The target is HypC from Gammaproteobacteria, a small protein that helps hydrogenases mature. The site takes in its N-terminus, several strand and loop residues, and a helix leading toward its C-terminal tail.

Target sequence: MCLCIPASVVSVEHEQMTAVVDTLGVEREVSTHLISEPIQVGDHLLIHVGFAISKIDQQEAKESLQTYRDLISQVGSDEMWIG

The starting design, a helical minibinder of 94 residues: SSERIRRMFEEAKRLADQGDISAAAHLLNKAMLAFLKEKLKEARARGERRLGPSLEEIFHPADTYRHVGEAMPDTPILREAYIADADRILALLN

Folding the sequences together gives this model.
């Protein structure tokens, strides 16, 4: 529902306003149309509902992912996956 | 604790209402993670493996995947969604 998932930018498609992003080895395409500043390969983004909503730094991404790992460890659900 | 987390959600709502969607999303995400960390800590202290049905619905990522190009990217729609999400947690904090 509401947690944003951090991802790193693998490639950018400016004409279609999309990017390929990676979270823990899983790649997917997301919309970048909500971000007005330039996006480059290696940037980190918060992803929500298939949309990049902001850039974040690498340390923020690391902390967010650690909280997700803690959630998966506690509830033990295979249904917990990276968005 | 709960008061600090409540203030974060209230500020995220103000940012969203003002149309600063990027700042609202950042703060909402931080507030959600802070709330989740506290509930994980409480569950561990009780020796429980689950957070509870209503919390697991909130933090289940199955609804985070939508097709690229769905209508939700509009600023008014995102503003309303973020305010609604904050209100759900604020109700649980009371």
């Amino acid at each position: 529902m509401c947690l944003c998932i951090p991802a790193s930018v693998v490639s950018v498609e400016h004409e279609q306003m999309t990017a390929v992003v990676d979270t823990l080895g899983v790649e997917r395409e997301v919309s970048t149309h909500l971000i007005s500043e330039p996006i480059q390969v290696g940037d980190h983004l918060l992803i929500h509902v298939g949309f990049a909503i902001s850039k974040i730094d690498q340390q923020e991404a690391k902390e967010s992912l650690q909280t997700y790992r803690d959630l998966i460890s506690q509830v033990g659900s295979d249904e917990m996956w990276i968005g | 604790s709960s008061e600090r987390i409540r203030r974060m959600f209230e500020e995220a709502k103000r940012l969203a209402d003002q149309g600063d969607i990027s700042a609202a999303a950042h703060l909402l995400n931080k507030a959600m993670l802070a709330f989740l960390k506290e509930k994980l800590k409480e569950a561990r202290a009780r020796g429980e493996r689950r957070l509870g049905p209503s919390l697991e619905e909130i933090f289940h990522p199955a609804d985070t995947y939508r097709h690229v190009g769905e209508a939700m990217p509009d600023t008014p729609i995102l503003r309303e969604a973020y305010i609604a999400d904050a209100d759900r947690i604020l109700a649980l904090l009371n």

The structures and binding effects below, however believable, were all computed and never measured. Each variant was made from the working design, meaning the best one up to that point. Residues belong to the binder unless marked as the target's.

The first variant had tyrosine in place of both Leu40 and Phe59, phenylalanine in place of Pro61 and leucine in place of Arg88. According to the prediction, it was far worse at holding the target. Leu40 had rested against target Leu71 and Gln74, and Pro61 against target Met80 and Trp81. The variant could not be placed reliably, so the cause stayed unclear.

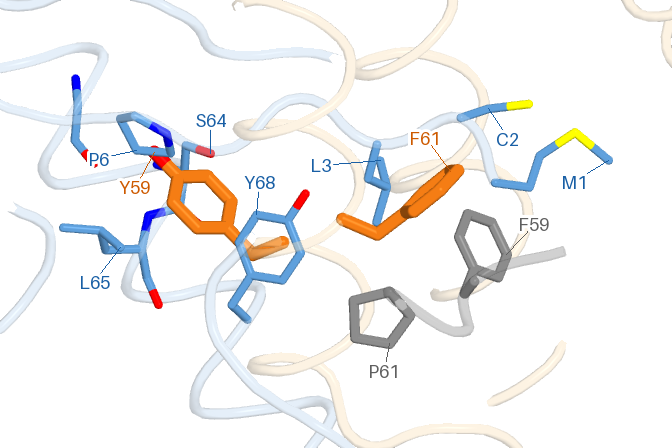
Phenylalanine in place of Pro61 and tyrosine in place of Phe59, overlaid on the earlier pose near target Met1, Cys2 and Leu3, with old side chains gray, new ones orange and target residues blue. The close-ups each come from a single predicted structure, whose polar contacts are dashed; the text counts only contacts that most of the models share.

Bottom line on valine in place of Asp85: predicted binding essentially unaffected. Either side chain on helix 4 lay against target Met1, suggesting that the charge mattered little in this pose. Aspartate stayed.

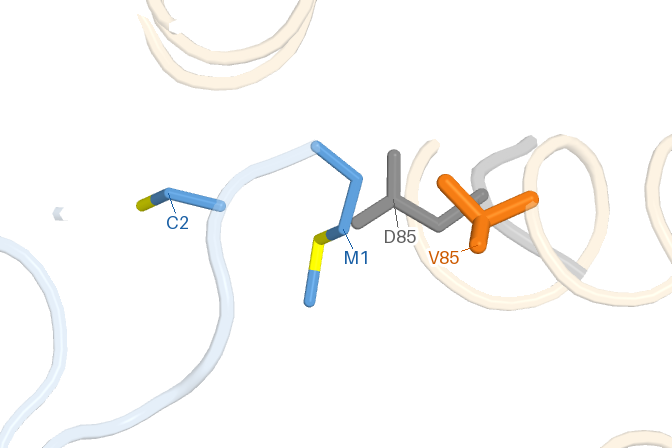
Valine in place of Asp85, beside target Met1 and Cys2.

Alanine in place of Thr64, on helix 3, was a predicted gain for binding and entered the working design. Threonine had only grazed target Met1, His48 and Val49, and alanine made no lasting contact. Elsewhere, Leu28 reached target Met1 and the Arg49 backbone hydrogen-bonded to target Gln74, while some other packing disappeared. Perhaps the smaller side chain let the binder settle differently.

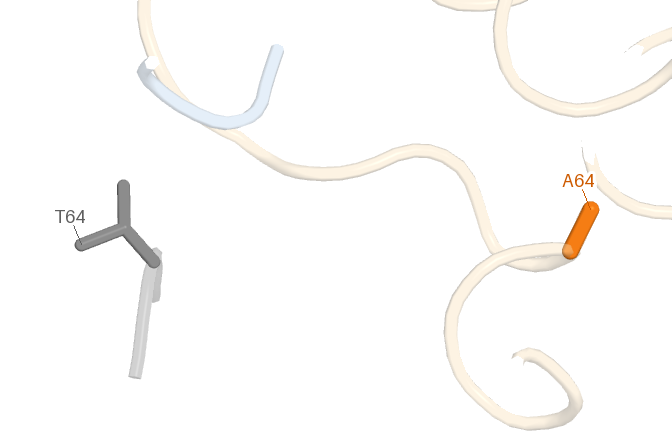
Alanine in place of Thr64, with the old binder overlaid on the new pose and no target residue near enough to draw.

Next came threonine in place of Ser22, arginine in place of Lys37, alanine in place of Arg49 and phenylalanine in place of Glu56. The modelled hold on the target became much worse. Ser22 had hydrogen-bonded to the target backbone at Ile53, and loop residue Arg49 to that of target Val75. Alanine cannot make such a side-chain bond, but with no trustworthy pose, that explanation remained a guess.

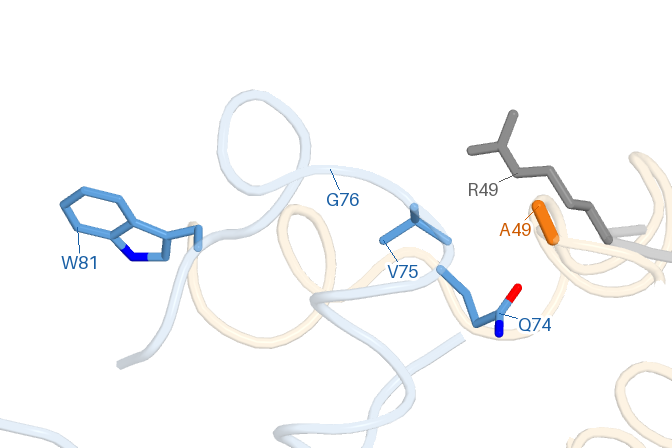
Alanine in place of Arg49, near target Gln74, Val75 and Trp81.

Bottom line on methionine in place of Leu40 with valine in place of Pro61: greatly improved predicted binding, and both were kept. On helix 2, Met40 retained leucine's packing against target Asp70, Leu71 and Gln74 and added a backbone hydrogen bond to that glutamine. Val61 had no stable contact, but the pose shifted, bringing Leu33 and Leu36 onto target Leu3. Methionine's flexibility or the removal of proline from helix 3 could have allowed this.

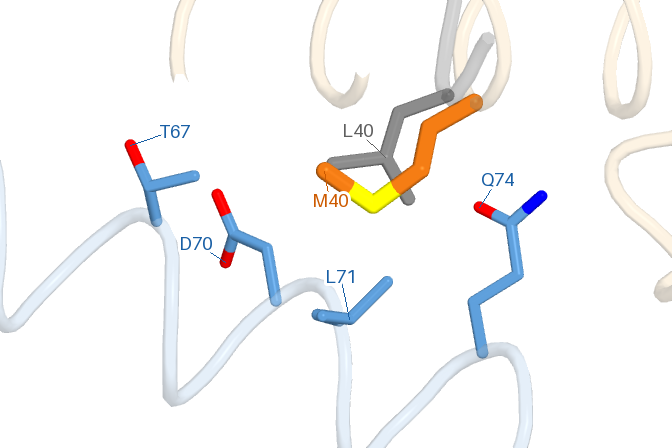
Methionine in place of Leu40, among target Thr67, Asp70, Leu71 and Gln74.

Aspartate in place of Arg49, methionine in place of both Leu51 and Ile89, and glutamate in place of Leu78 were together a large loss for computed binding. Asp49 gave up the hydrogen bonds to target Gln74. Glu78 bonded to target His48 but left target Ile53, and putting a charge beside target Phe51 may have been costly.

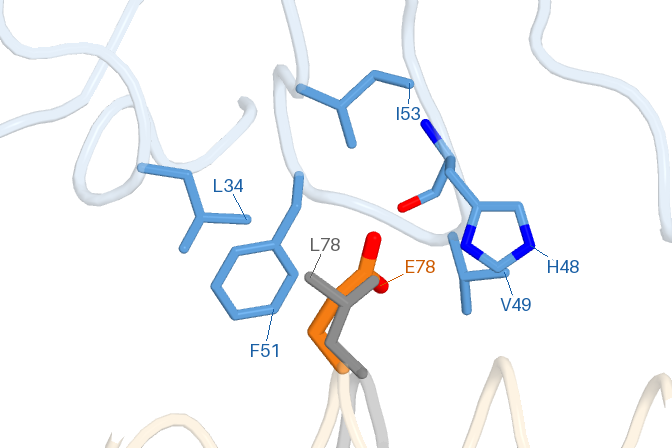
Glutamate in place of Leu78, near target His48, Phe51 and Ile53.

With proline in place of Leu36, isoleucine in place of Leu51, alanine in place of Arg88 and valine in place of Ile89, the binder was predicted to hold the target far less well. Position 36 lost target Leu3, position 51 lost target Val75, and Val89 only brushed target Cys2. Proline may also have distorted helix 2, where Met32 and Met40 both shed packing.

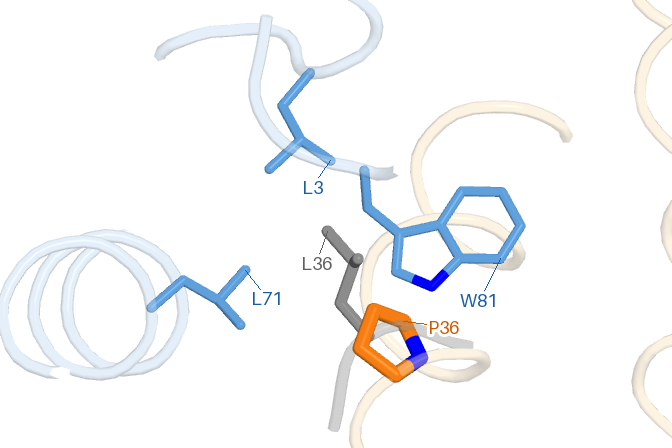
Proline in place of Leu36, near target Leu3, Leu71 and Trp81.

The verdict on histidine in place of Lys30: much poorer predicted binding. This helix 2 lysine had scarcely reached target Glu60, and the variant had no dependable pose. Losing a positive charge near that glutamate might have mattered, though so faint a contact hardly explained the size of the drop.

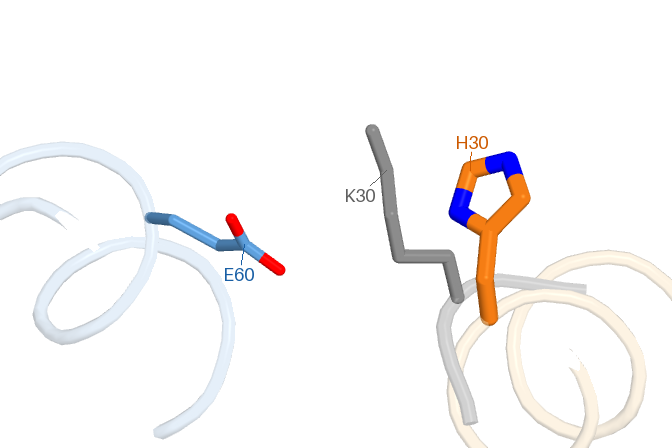
Histidine in place of Lys30, overlaid on the earlier pose beside target Glu60.

Leucine in place of Met40, threonine in place of Ser54, phenylalanine in place of Tyr65 and lysine in place of Asp85 added up to a heavy predicted loss. Without its hydroxyl, residue 65 no longer bonded to the backbone of target Cys2. Asp85 had by now acquired hydrogen bonds to target His48 and the backbone of target Met1, which lysine traded for a bond to target Cys2. Leu40 also lost target Leu71, leaving several plausible causes.

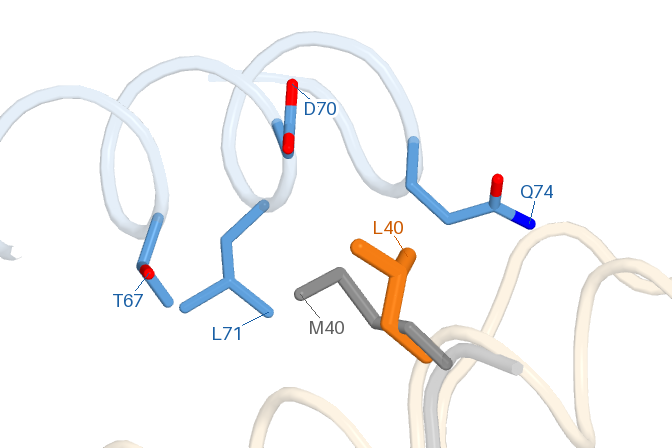
Leucine in place of Met40, among target Thr67, Asp70, Leu71 and Gln74.

According to the prediction, serine in place of Gly52, glutamine in place of Glu56, phenylalanine in place of His60 and glutamate in place of Thr75 made the binder better at holding the target. All were carried forward. Only loop position 75 engaged the target, exchanging target Phe51 for packing against target His33 and Leu34 and a hydrogen bond to that histidine. Glutamate's reach and carboxylate plausibly suited this spot, though it was never tried alone.

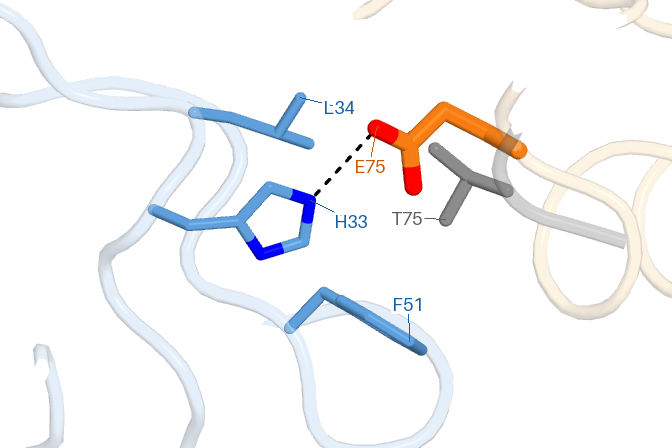
Glutamate in place of Thr75, near target His33, Leu34 and Phe51.

Bottom line on lysine in place of both Ser22 and His26, serine in place of Asn29 and aspartate in place of Glu75: far poorer computed binding. His26, on helix 2, had nestled against target Leu46 and Ile56 while hydrogen-bonding to target Ser54 and Glu60. Lysine lost most of that, and the shorter Ser29 missed asparagine's bond to the backbone of target Cys4. New hydrogen bonds from both lysines apparently could not compensate.

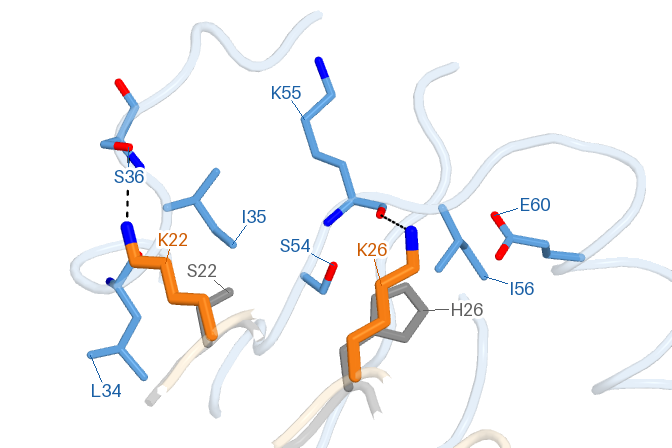
Lysine in place of both His26 and Ser22, near target Leu34, Ser36, Ser54, Lys55 and Glu60.

Glutamine in place of Met32 was about binding-neutral in the prediction and was not adopted. This helix 2 position kept target Leu3 and swapped target Trp81 for target Met1. A polar side chain of similar length seemed able to do a comparable job.

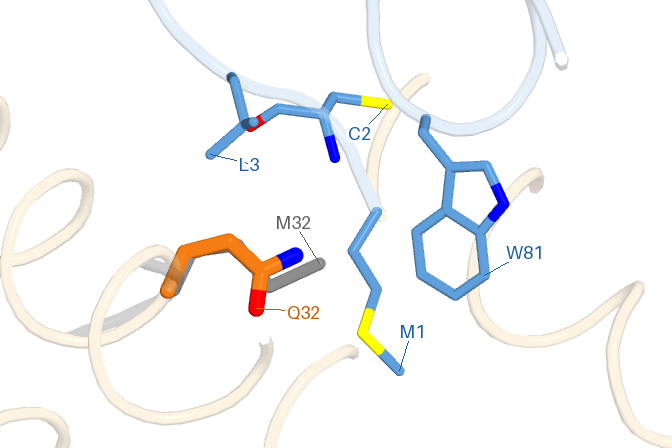
Glutamine in place of Met32, beside target Met1, Cys2, Leu3 and Trp81.

Arginine in place of Ile77 and alanine in place of Tyr82, both on helix 4, left the modelled binder much worse at holding the target. Arg77 still lay against target Phe51, but Ala82 could not reach target His48 as the aromatic ring had. The missing ring, the new charge on a nonpolar surface, or both may have been responsible.

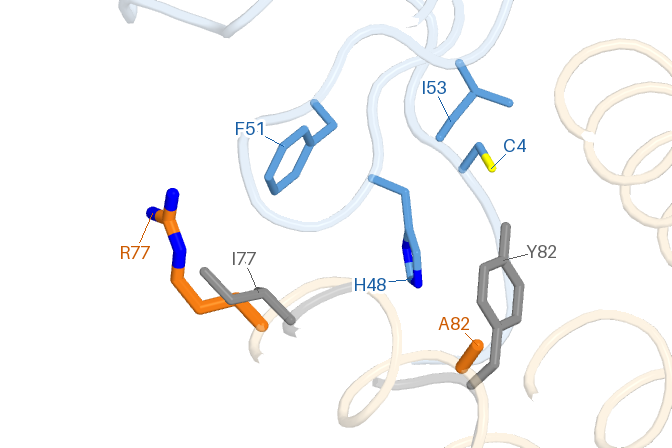
Arginine in place of Ile77 and alanine in place of Tyr82, near target His48 and Phe51.

Another variant had valine in place of Ile21, threonine in place of Ser22, arginine in place of Lys30 and serine in place of Ala64. The upshot: predicted binding about the same, and no change to the working design. Packing against target Leu34 and the bond to the backbone of target Ile53 were lost at positions 21 and 22, suggesting that neither was essential. Arg30 preserved the positive charge near target Glu60.

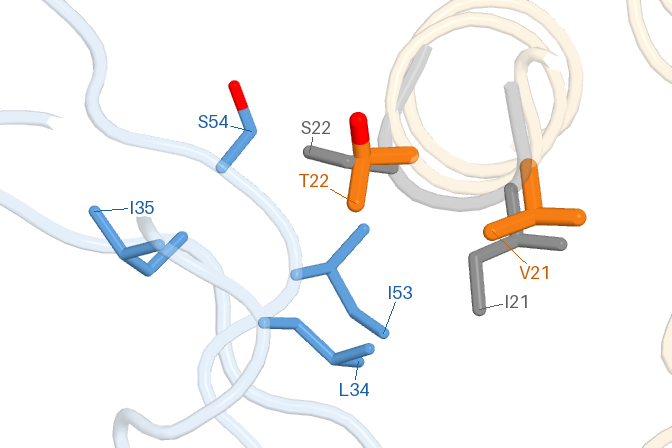
Threonine in place of Ser22 and valine in place of Ile21, near target Leu34 and Ile53.

Methionine in place of Lys37, alanine in place of Arg44, lysine in place of Arg49 and leucine in place of Ile89 were a loss for predicted binding. Met37 and Leu89 maintained the earlier packing. The arginines, however, had hydrogen-bonded to target Gln74, and Arg49 also to the backbone of target Ser73. Their replacements merely skimmed that helix, which probably contributed.

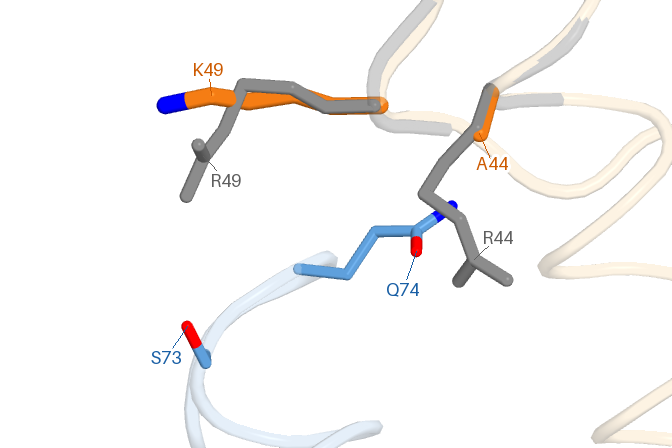
Lysine in place of Arg49 and alanine in place of Arg44, beside target Ser73 and Gln74.

As modelled, leucine in place of Asn29 with phenylalanine in place of Met32 made the binder worse at holding the target. Both found extra packing, but leucine lacked the amide that had bonded to the backbone of target Cys4. Leu33 and Leu36 also came off target Leu3, possibly crowded out by the ring.

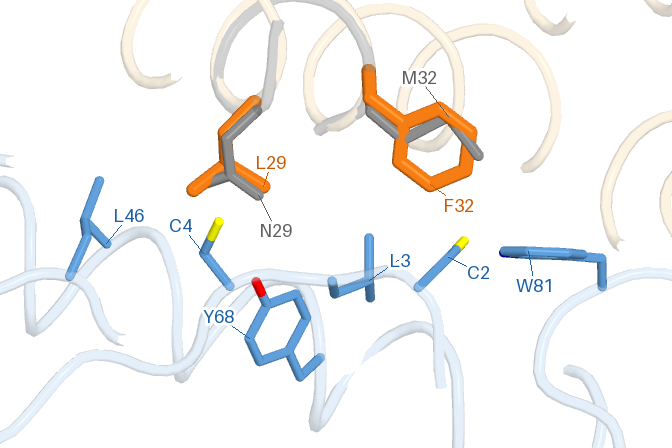
Leucine in place of Asn29 and phenylalanine in place of Met32, near target Leu3, Cys4, Leu46 and Trp81.

Bottom line on tyrosine in place of Ala25: poorer predicted binding. Both side chains touched target Ile53, but with tyrosine the neighboring His26 lost target Leu46. There may have been too little room under helix 2 for a ring.

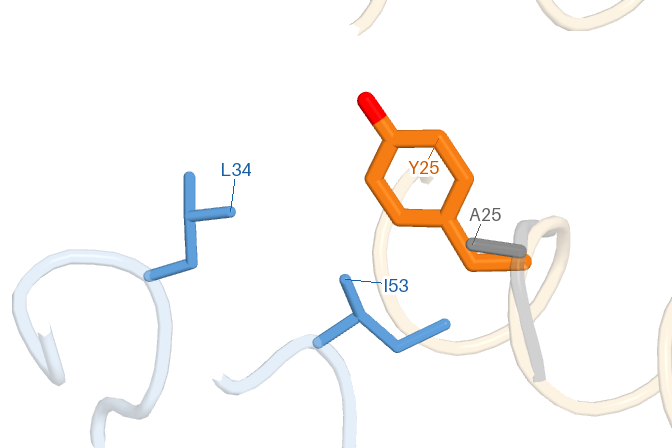
Tyrosine in place of Ala25, beside target Leu34 and Ile53.

Valine in place of Ile21, arginine in place of His26, threonine in place of Ala64 and aspartate in place of Glu75 amounted to a computed loss for binding. Arg26 formed a salt bridge with target Glu60 but dropped the hydrogen bond to target Ser54, while the shorter Val21 and Asp75 both lost target Leu34. Restoring Thr64 also reversed an earlier gain, so no single substitution could be blamed.

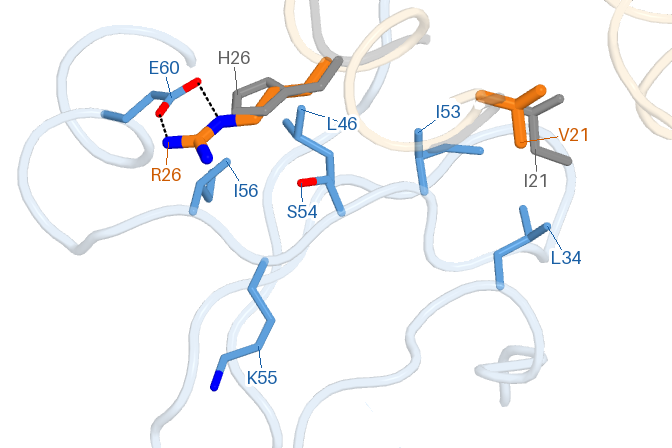
Arginine in place of His26 and valine in place of Ile21, near target Leu34, Ser54 and Glu60.

Tryptophan in place of Leu33 with lysine in place of Asp85 was predicted to make the binder far worse at holding the target. Trp33 stayed on target Leu3 and Thr67, but Lys85 again forfeited the hydrogen bonds to target Met1 and His48, and Ile89 left target Cys2. A positive charge beside the target's N-terminus could have been unfavorable, although tryptophan's bulk was also a suspect.

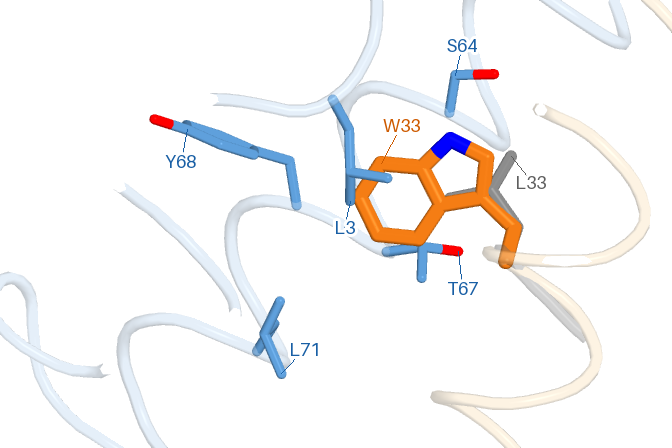
Tryptophan in place of Leu33, near target Leu3, Ser64, Thr67 and Tyr68.

The best design overall, predicted to bind far better than the start, carried Met40, Ser52, Gln56, Phe60, Val61, Ala64 and Glu75.

Its sequence: SSERIRRMFEEAKRLADQGDISAAAHLLNKAMLAFLKEKMKEARARGERRLSPSLQEIFFVADAYRHVGEAMPDEPILREAYIADADRILALLN

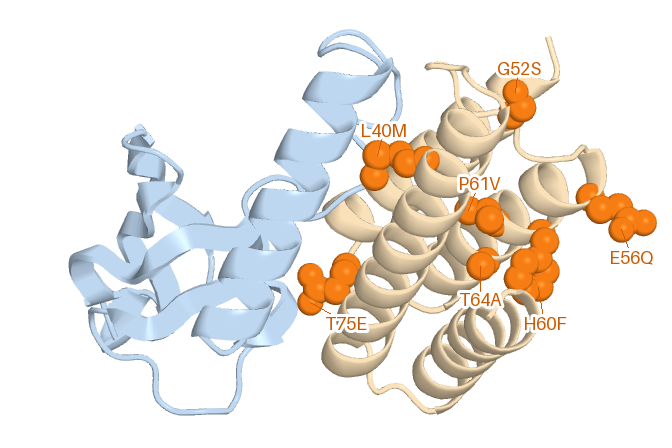
The final complex, with the target pale blue, the binder pale orange and side chains that differ from the start as orange spheres.

For this target, the predictions favored a binder whose helix 2 carried much of the interface. Medium-sized, mostly nonpolar side chains at 32, 33 and 36 surrounded target Leu3, Met40 lay along the target helix, and a small Ala25 faced target Ile53. Helix 4 added Ile77 and Leu78 against target Phe51, an aromatic Tyr82 against target His48, and Ile89 against target Cys2.

They also favored well-placed hydrogen-bonding side chains: His26 for target Ser54 and Glu60, Asn29 and Tyr65 for the target's N-terminal backbone, Arg44 and Arg49 around target Gln74, Glu75 for target His33, and Asp85 for target Met1 and His48. Most of these preferences were inferred from combined substitutions.

The cleanest evidence, from single substitutions, favored alanine over threonine at 64 and argued against tyrosine at 25 and histidine at 30. With less certainty, the predictions also discouraged proline at 36, large rings at 32 and 33, charges at 77 and 78, lysine at 85, and giving up a hydrogen bond for extra nonpolar contact.